Nanobody Design Against an HPt Domain-Containing Protein

The target, from an Alphaproteobacteria bacterium: MGYDVDVIDLDMLKQVQTLLKERWPELVDGYLESATTYIDNIKNGLVDGDAHVVSSNAHPLKSSSSGIGIVSVGEIAGAIEDGAKGAIENGADMSHLDDLVLLLDDAFQRAVPRLRATVGECASV

The starting nanobody, numbered sequentially like the target: QVQLQESGGGLVQPGGSLRLSCAASGTILSINNSGWYRQAPGKERELVASIRKDGSTKYAESVEGRFTISRDNVKNTLYLQMNSLKPEDTAMYYCRDRSDLSWGQGTQVTVSS

All structures and outcomes here are computed rather than measured, and could be mistaken.

Q: The starting nanobody is the incumbent, on which each design builds until one beats it. Its L101 rests against target K43, L46 and V101, while N32 and D100 graze the target. What do N32R, D100G and L101K do to engagement?

A: Predicted engagement is far weaker, with no reliable pose. Lysine may be costly to bury in that largely nonpolar patch.

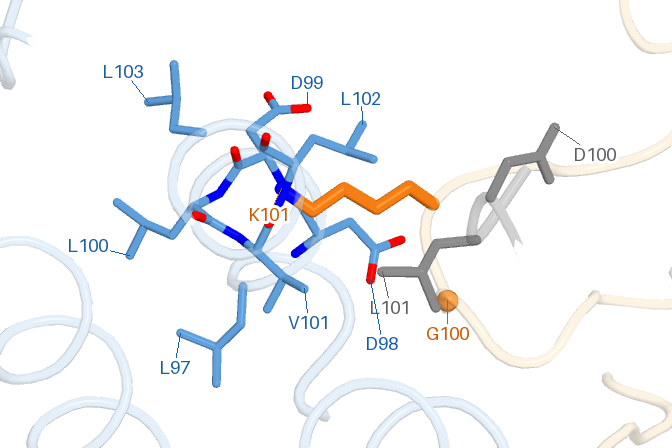
L101K and D100G near target D98, V101 and L102, with old side chains gray, new ones orange and target residues blue. Here and below, any dashes link polar atoms that lie close in one sampled model; a bond that most other predictions lack is treated as absent in the text.

Q: Imagine N33R, S50K, K53H and D97N. Binder N33 and S50 hydrogen-bond to target N44 and D48 respectively, K53 pairs with target D40, and D97 brushes target V47. How would affinity compare?

A: Modelled affinity is far lower, and placement is uncertain. Long side chains may not fit where short ones made close hydrogen bonds.

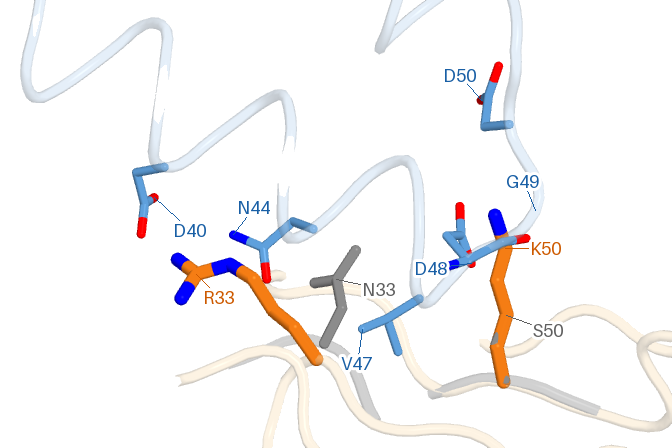
N33R and S50K near target N44, V47 and D48.

Q: Does S50D with R98V and L101Y gain or lose affinity? Binder S50 bonds to target D48, R98 lies against target D40, K43 and N44, and L101 covers the nonpolar patch.

A: It is predicted to lose heavily, with no settled pose. Repulsion between the new aspartate and target D48 may contribute.

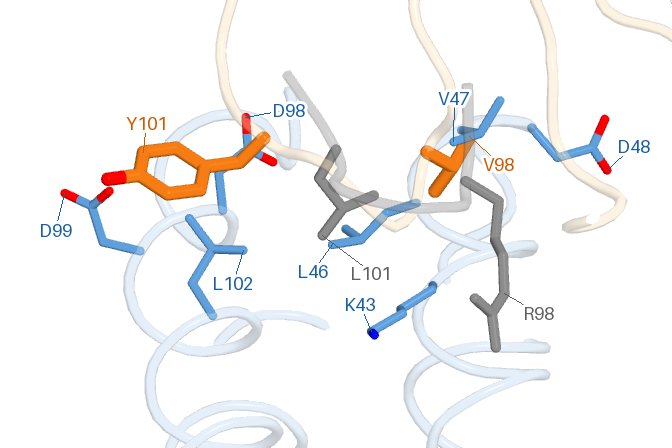
L101Y and R98V near target K43, L46 and V47.

Q: Binder N33 bonds to target N44, K58 to the backbone of target D48, and L101 touches target L46. What follows from N33W, K58N and L101M?

A: Expect much weaker engagement. No dependable complex emerges, perhaps because tryptophan crowds a close backbone contact.

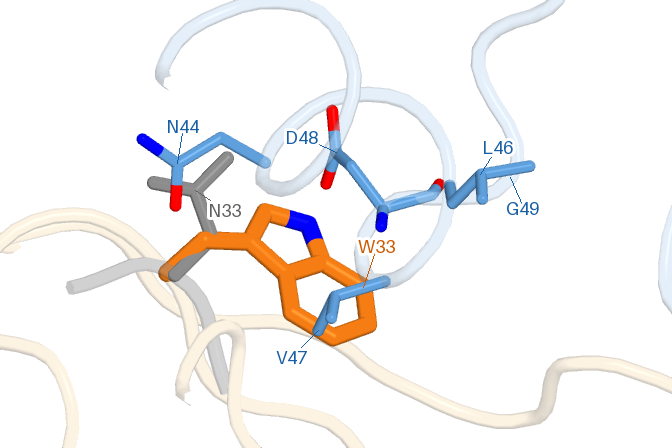
N33W near target N44, V47 and D48.

Q: Suppose a design carries S50T, R52Y, R96L and L101F. Binder S50 and R52 hold target D48, R96 pairs with target D98, and L101 meets target L46. How does affinity compare?

A: Computed affinity is far lower, with the pose unresolved. Removing two salt-bridging arginines from an acidic surface is a possible cause.

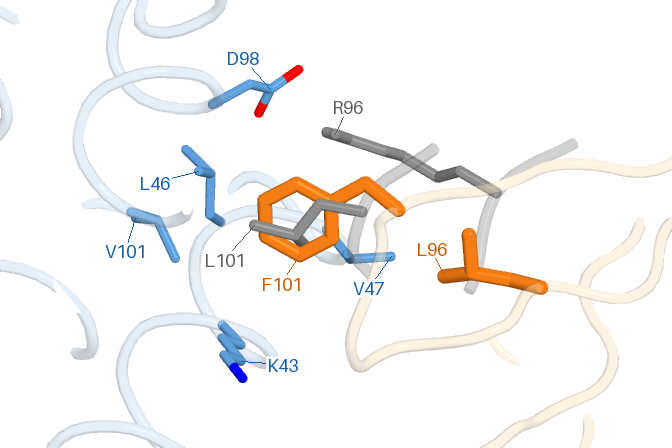
L101F and R96L near target L46, V47 and D98.

Q: Binder R98 forms a salt bridge with target D40 but sits near positive target K43; binder I31 and S99 make no lasting contact. Do I31S, R98A and S99A gain or lose affinity?

A: They bring a large predicted gain, and this design becomes the incumbent. Binder A98 nestles against target K43 and N44, and N32 gains a hydrogen bond to target N44. Relieving charge repulsion may outweigh the lost bridge, though no change is isolated.

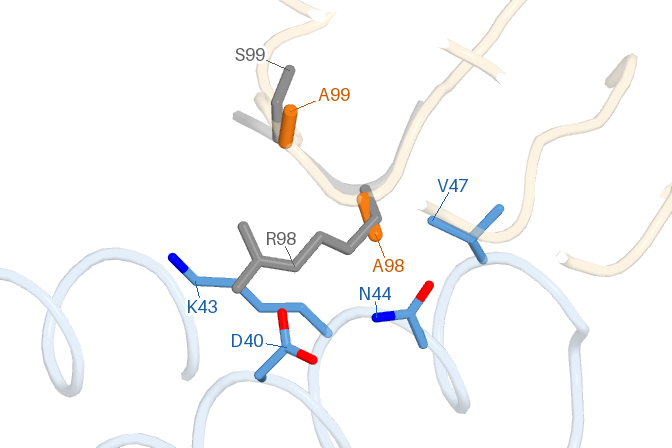
R98A and S99A near target D40, K43 and N44.

Q: What do S30G, S31E, N32L and R52T mean for engagement? Binder S30 and S31 lack stable contacts, N32 bonds to target N44, and R52 forms a salt bridge with target D48.

A: Predicted engagement is stronger, and all four changes pass into the new incumbent. Binder L32 lies against target D40 and N44, while G30, E31 and T52 make no lasting contact. Binder N33 gains a hydrogen bond to target D48, A99 gains a backbone bond to target K43, and A98 shifts from target N44 to V47. Binder N33 and K58 each lose a bond, to the target backbone at N44 and G49 respectively. Leucine packing and the rearranged bonds plausibly repay the missing bridge.

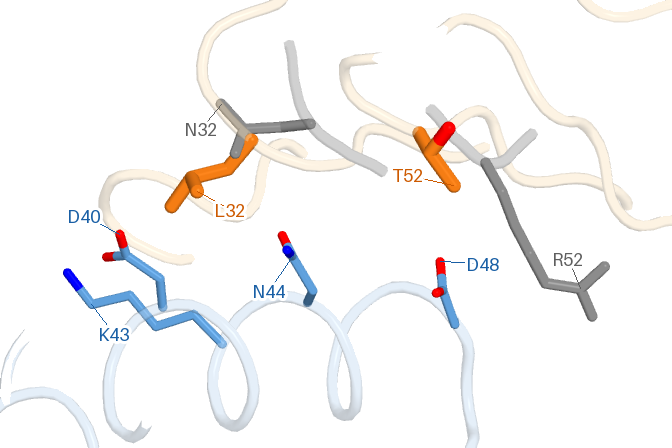
N32L and R52T near target D40, N44 and D48.

Q: Picture K58Y, A99S and L101K. Binder K58 bonds to target D48, A99 to target K43, and L101 now touches target K43, L46, D98, V101 and L102. How would affinity compare?

A: Expected affinity is far lower, and no trustworthy pose appears. Again, a charge may be unwelcome in leucine's place.

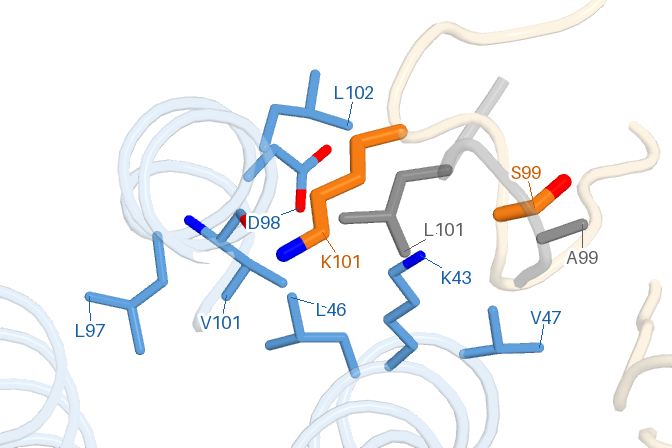
L101K and A99S near target K43, L46 and V101.

Q: Is affinity gained or lost with R96Q, D100L and L101M? Binder R96 bonds to the backbone of target L46, leans on target V47 and pairs with target D98. Binder D100 skims target L102, and L101 fills the patch.

A: A large loss is predicted, without a clear pose. Neutral glutamine cannot keep the salt bridge, which may matter here.

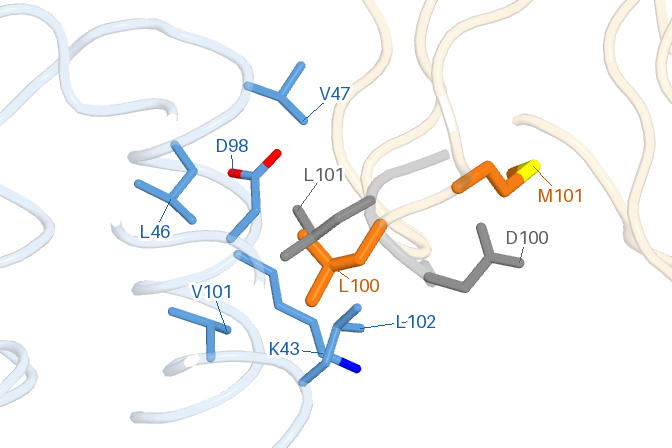
L101M and D100L near target L46, V101 and L102.

Q: Binder L32 touches target D40 and N44, A98 touches target K43 and V47, D100 grazes target L102, and T57 has no stable partner. How do L32N, T57L, A98K and D100T affect engagement?

A: Modelled engagement is far weaker. Binder K98 bridges to target D40 and presses on target K43 and N44, but A99 loses its backbone bond. Binder N32 only brushes target N44, and L57 and T100 hold nothing steadily. As with arginine, a long positive side chain beside target K43 may cost more than its bridge earns, and losing the leucine may add to that.

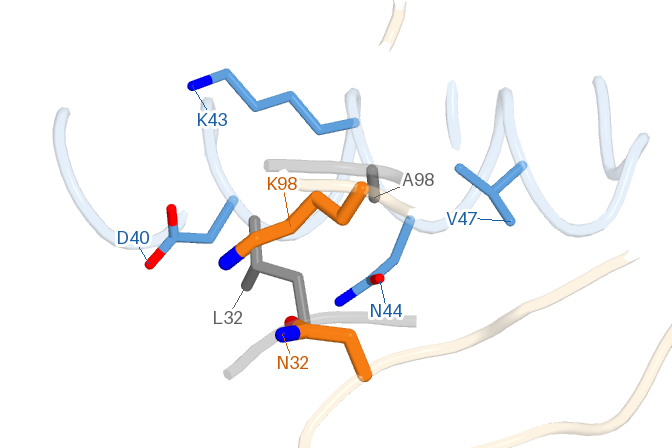
A98K and L32N near target D40, K43 and N44.

Q: Consider L32F, S50G, A99T and L101V, at positions that contact target N44, D48, K43 and L46 respectively. How does affinity compare with the incumbent's?

A: It is computed to be far lower, with uncertain placement. Glycine lacks serine's hydroxyl, and valine may be too short for the patch.

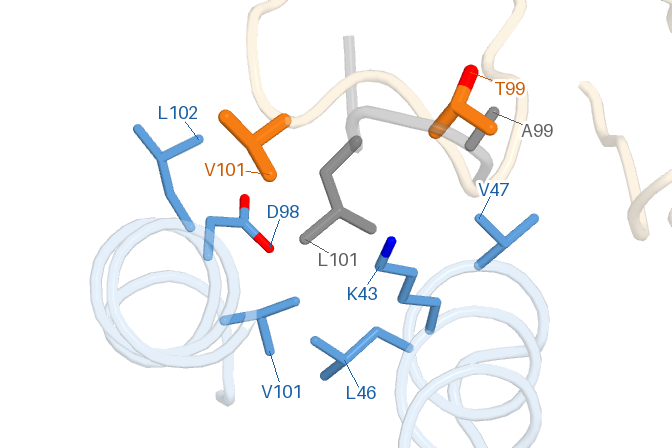
L101V and A99T near target K43, L46 and V101.

Q: Binder S34 and D97 lightly touch target V47, while R96 grips target L46, V47 and D98. Do S34A, R96V and D97K gain or lose affinity?

A: The predicted loss is large, and no firm pose results. A likely factor is that valine supplies neither of arginine's polar links.

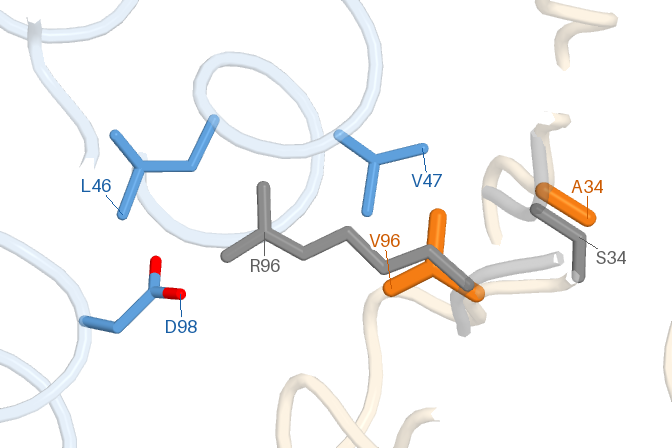
R96V and S34A near target L46, V47 and D98.

Q: What happens to engagement with S34L, G35E and R96Y? Binder S34 and G35 just reach target V47, and R96 pairs with target D98.

A: Expect it to be much weaker, with no defined complex. Larger residues may crowd target V47, and tyrosine offers no positive charge.

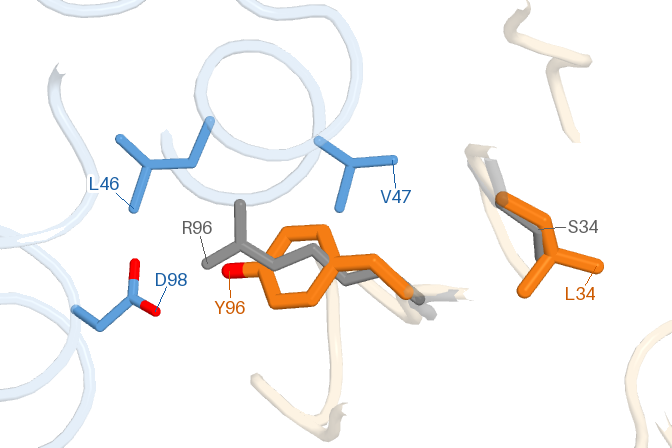
R96Y and S34L near target L46, V47 and D98.

Q: Imagine L32P, S34G, A99I and L101S. Binder L32 rests on target D40 and N44, S34 skims target V47, A99 bonds to target K43, and L101 occupies the patch. Where would affinity stand?

A: It is modelled far below the incumbent's, without a reliable pose. Both leucines' packing is probably lost, and proline may distort CDR1.

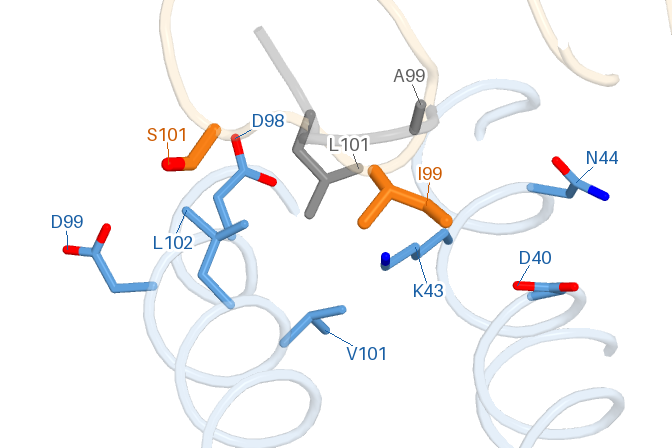
L101S and A99I near target K43, V101 and L102.

Q: Binder N33 bonds to target N44 and D48, R96 pairs with target D98, and D100 and L101 border target L102. Do N33L, R96L, D100E and L101A raise or lower affinity?

A: They sharply lower predicted affinity and leave placement unclear. Leucine side chains cannot hydrogen-bond, and alanine probably underfills the patch.

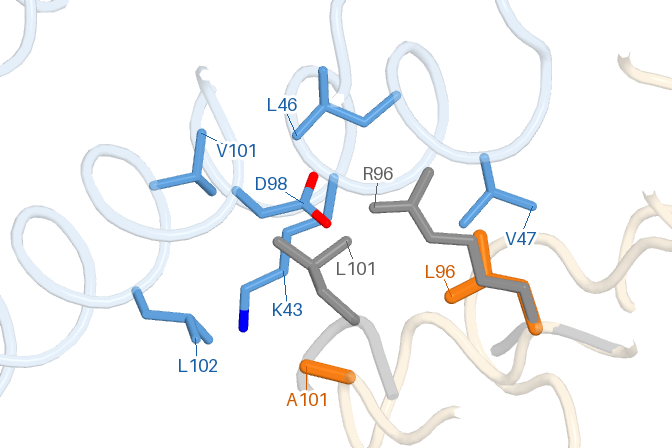
L101A and R96L near target L46, D98 and V101.

Q: How does engagement respond to R96S, D97H and D100R? Binder R96 holds target L46, V47 and D98, whereas D97 and D100 make only glancing contact.

A: Computed engagement is far weaker, with no convincing pose. Serine is uncharged and probably too short to stand in for arginine.

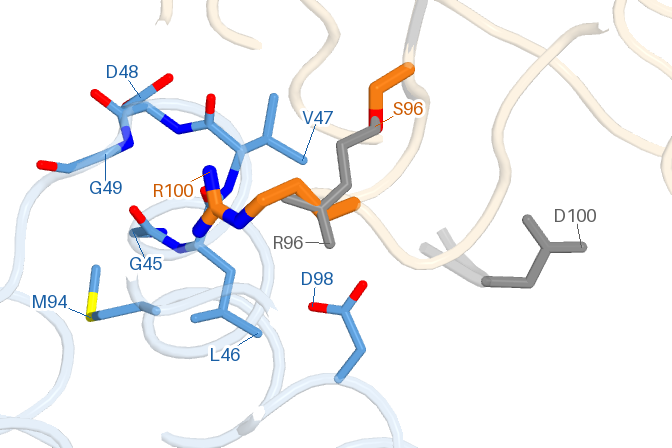
D100R and R96S near target L46, V47 and D98.

Q: Take L32Y, N33D, S50G and D100E. Binder L32 lies on target D40 and N44, N33 and S50 both bond to target D48, and D100 brushes target L102. How would affinity compare?

A: Expected affinity is far lower, and the pose is unsettled. Target D48 would lose two hydrogen-bond donors and may repel the new aspartate.

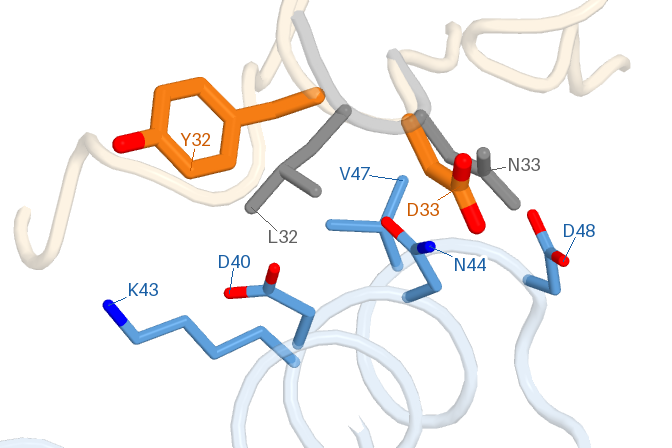
L32Y and N33D near target D40, N44 and D48.

The best design, predicted to bind far better than the start, carries S30G, I31E, N32L, R52T, R98A and S99A: QVQLQESGGGLVQPGGSLRLSCAASGTILGELNSGWYRQAPGKERELVASITKDGSTKYAESVEGRFTISRDNVKNTLYLQMNSLKPEDTAMYYCRDAADLSWGQGTQVTVSS

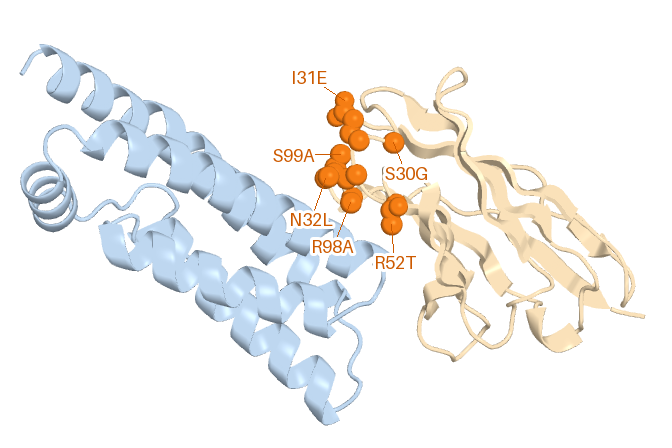
The final complex, with the target pale blue, the binder pale orange and changed side chains as orange spheres.

The predictions favor a binder that surrounds the target helix from D40 to D48 and reaches target D98, V101 and L102. They favor leucine at binder 32 and 101 for packing, arginine at 96 for target D98 and the L46 backbone, and small residues at 98 and 99 beside target K43. Compact, neutral donors at binder 33 and 50 suit target D48, while binder Y37 and K58 bond to the target backbone.

They disfavor long positive side chains at binder 98, acids facing target D48, and replacing binder N33, S50, R96 or L101, whereas the salt bridges from binder 52 and 98 appear dispensable. Every design combines several changes, so each of these preferences remains an inference.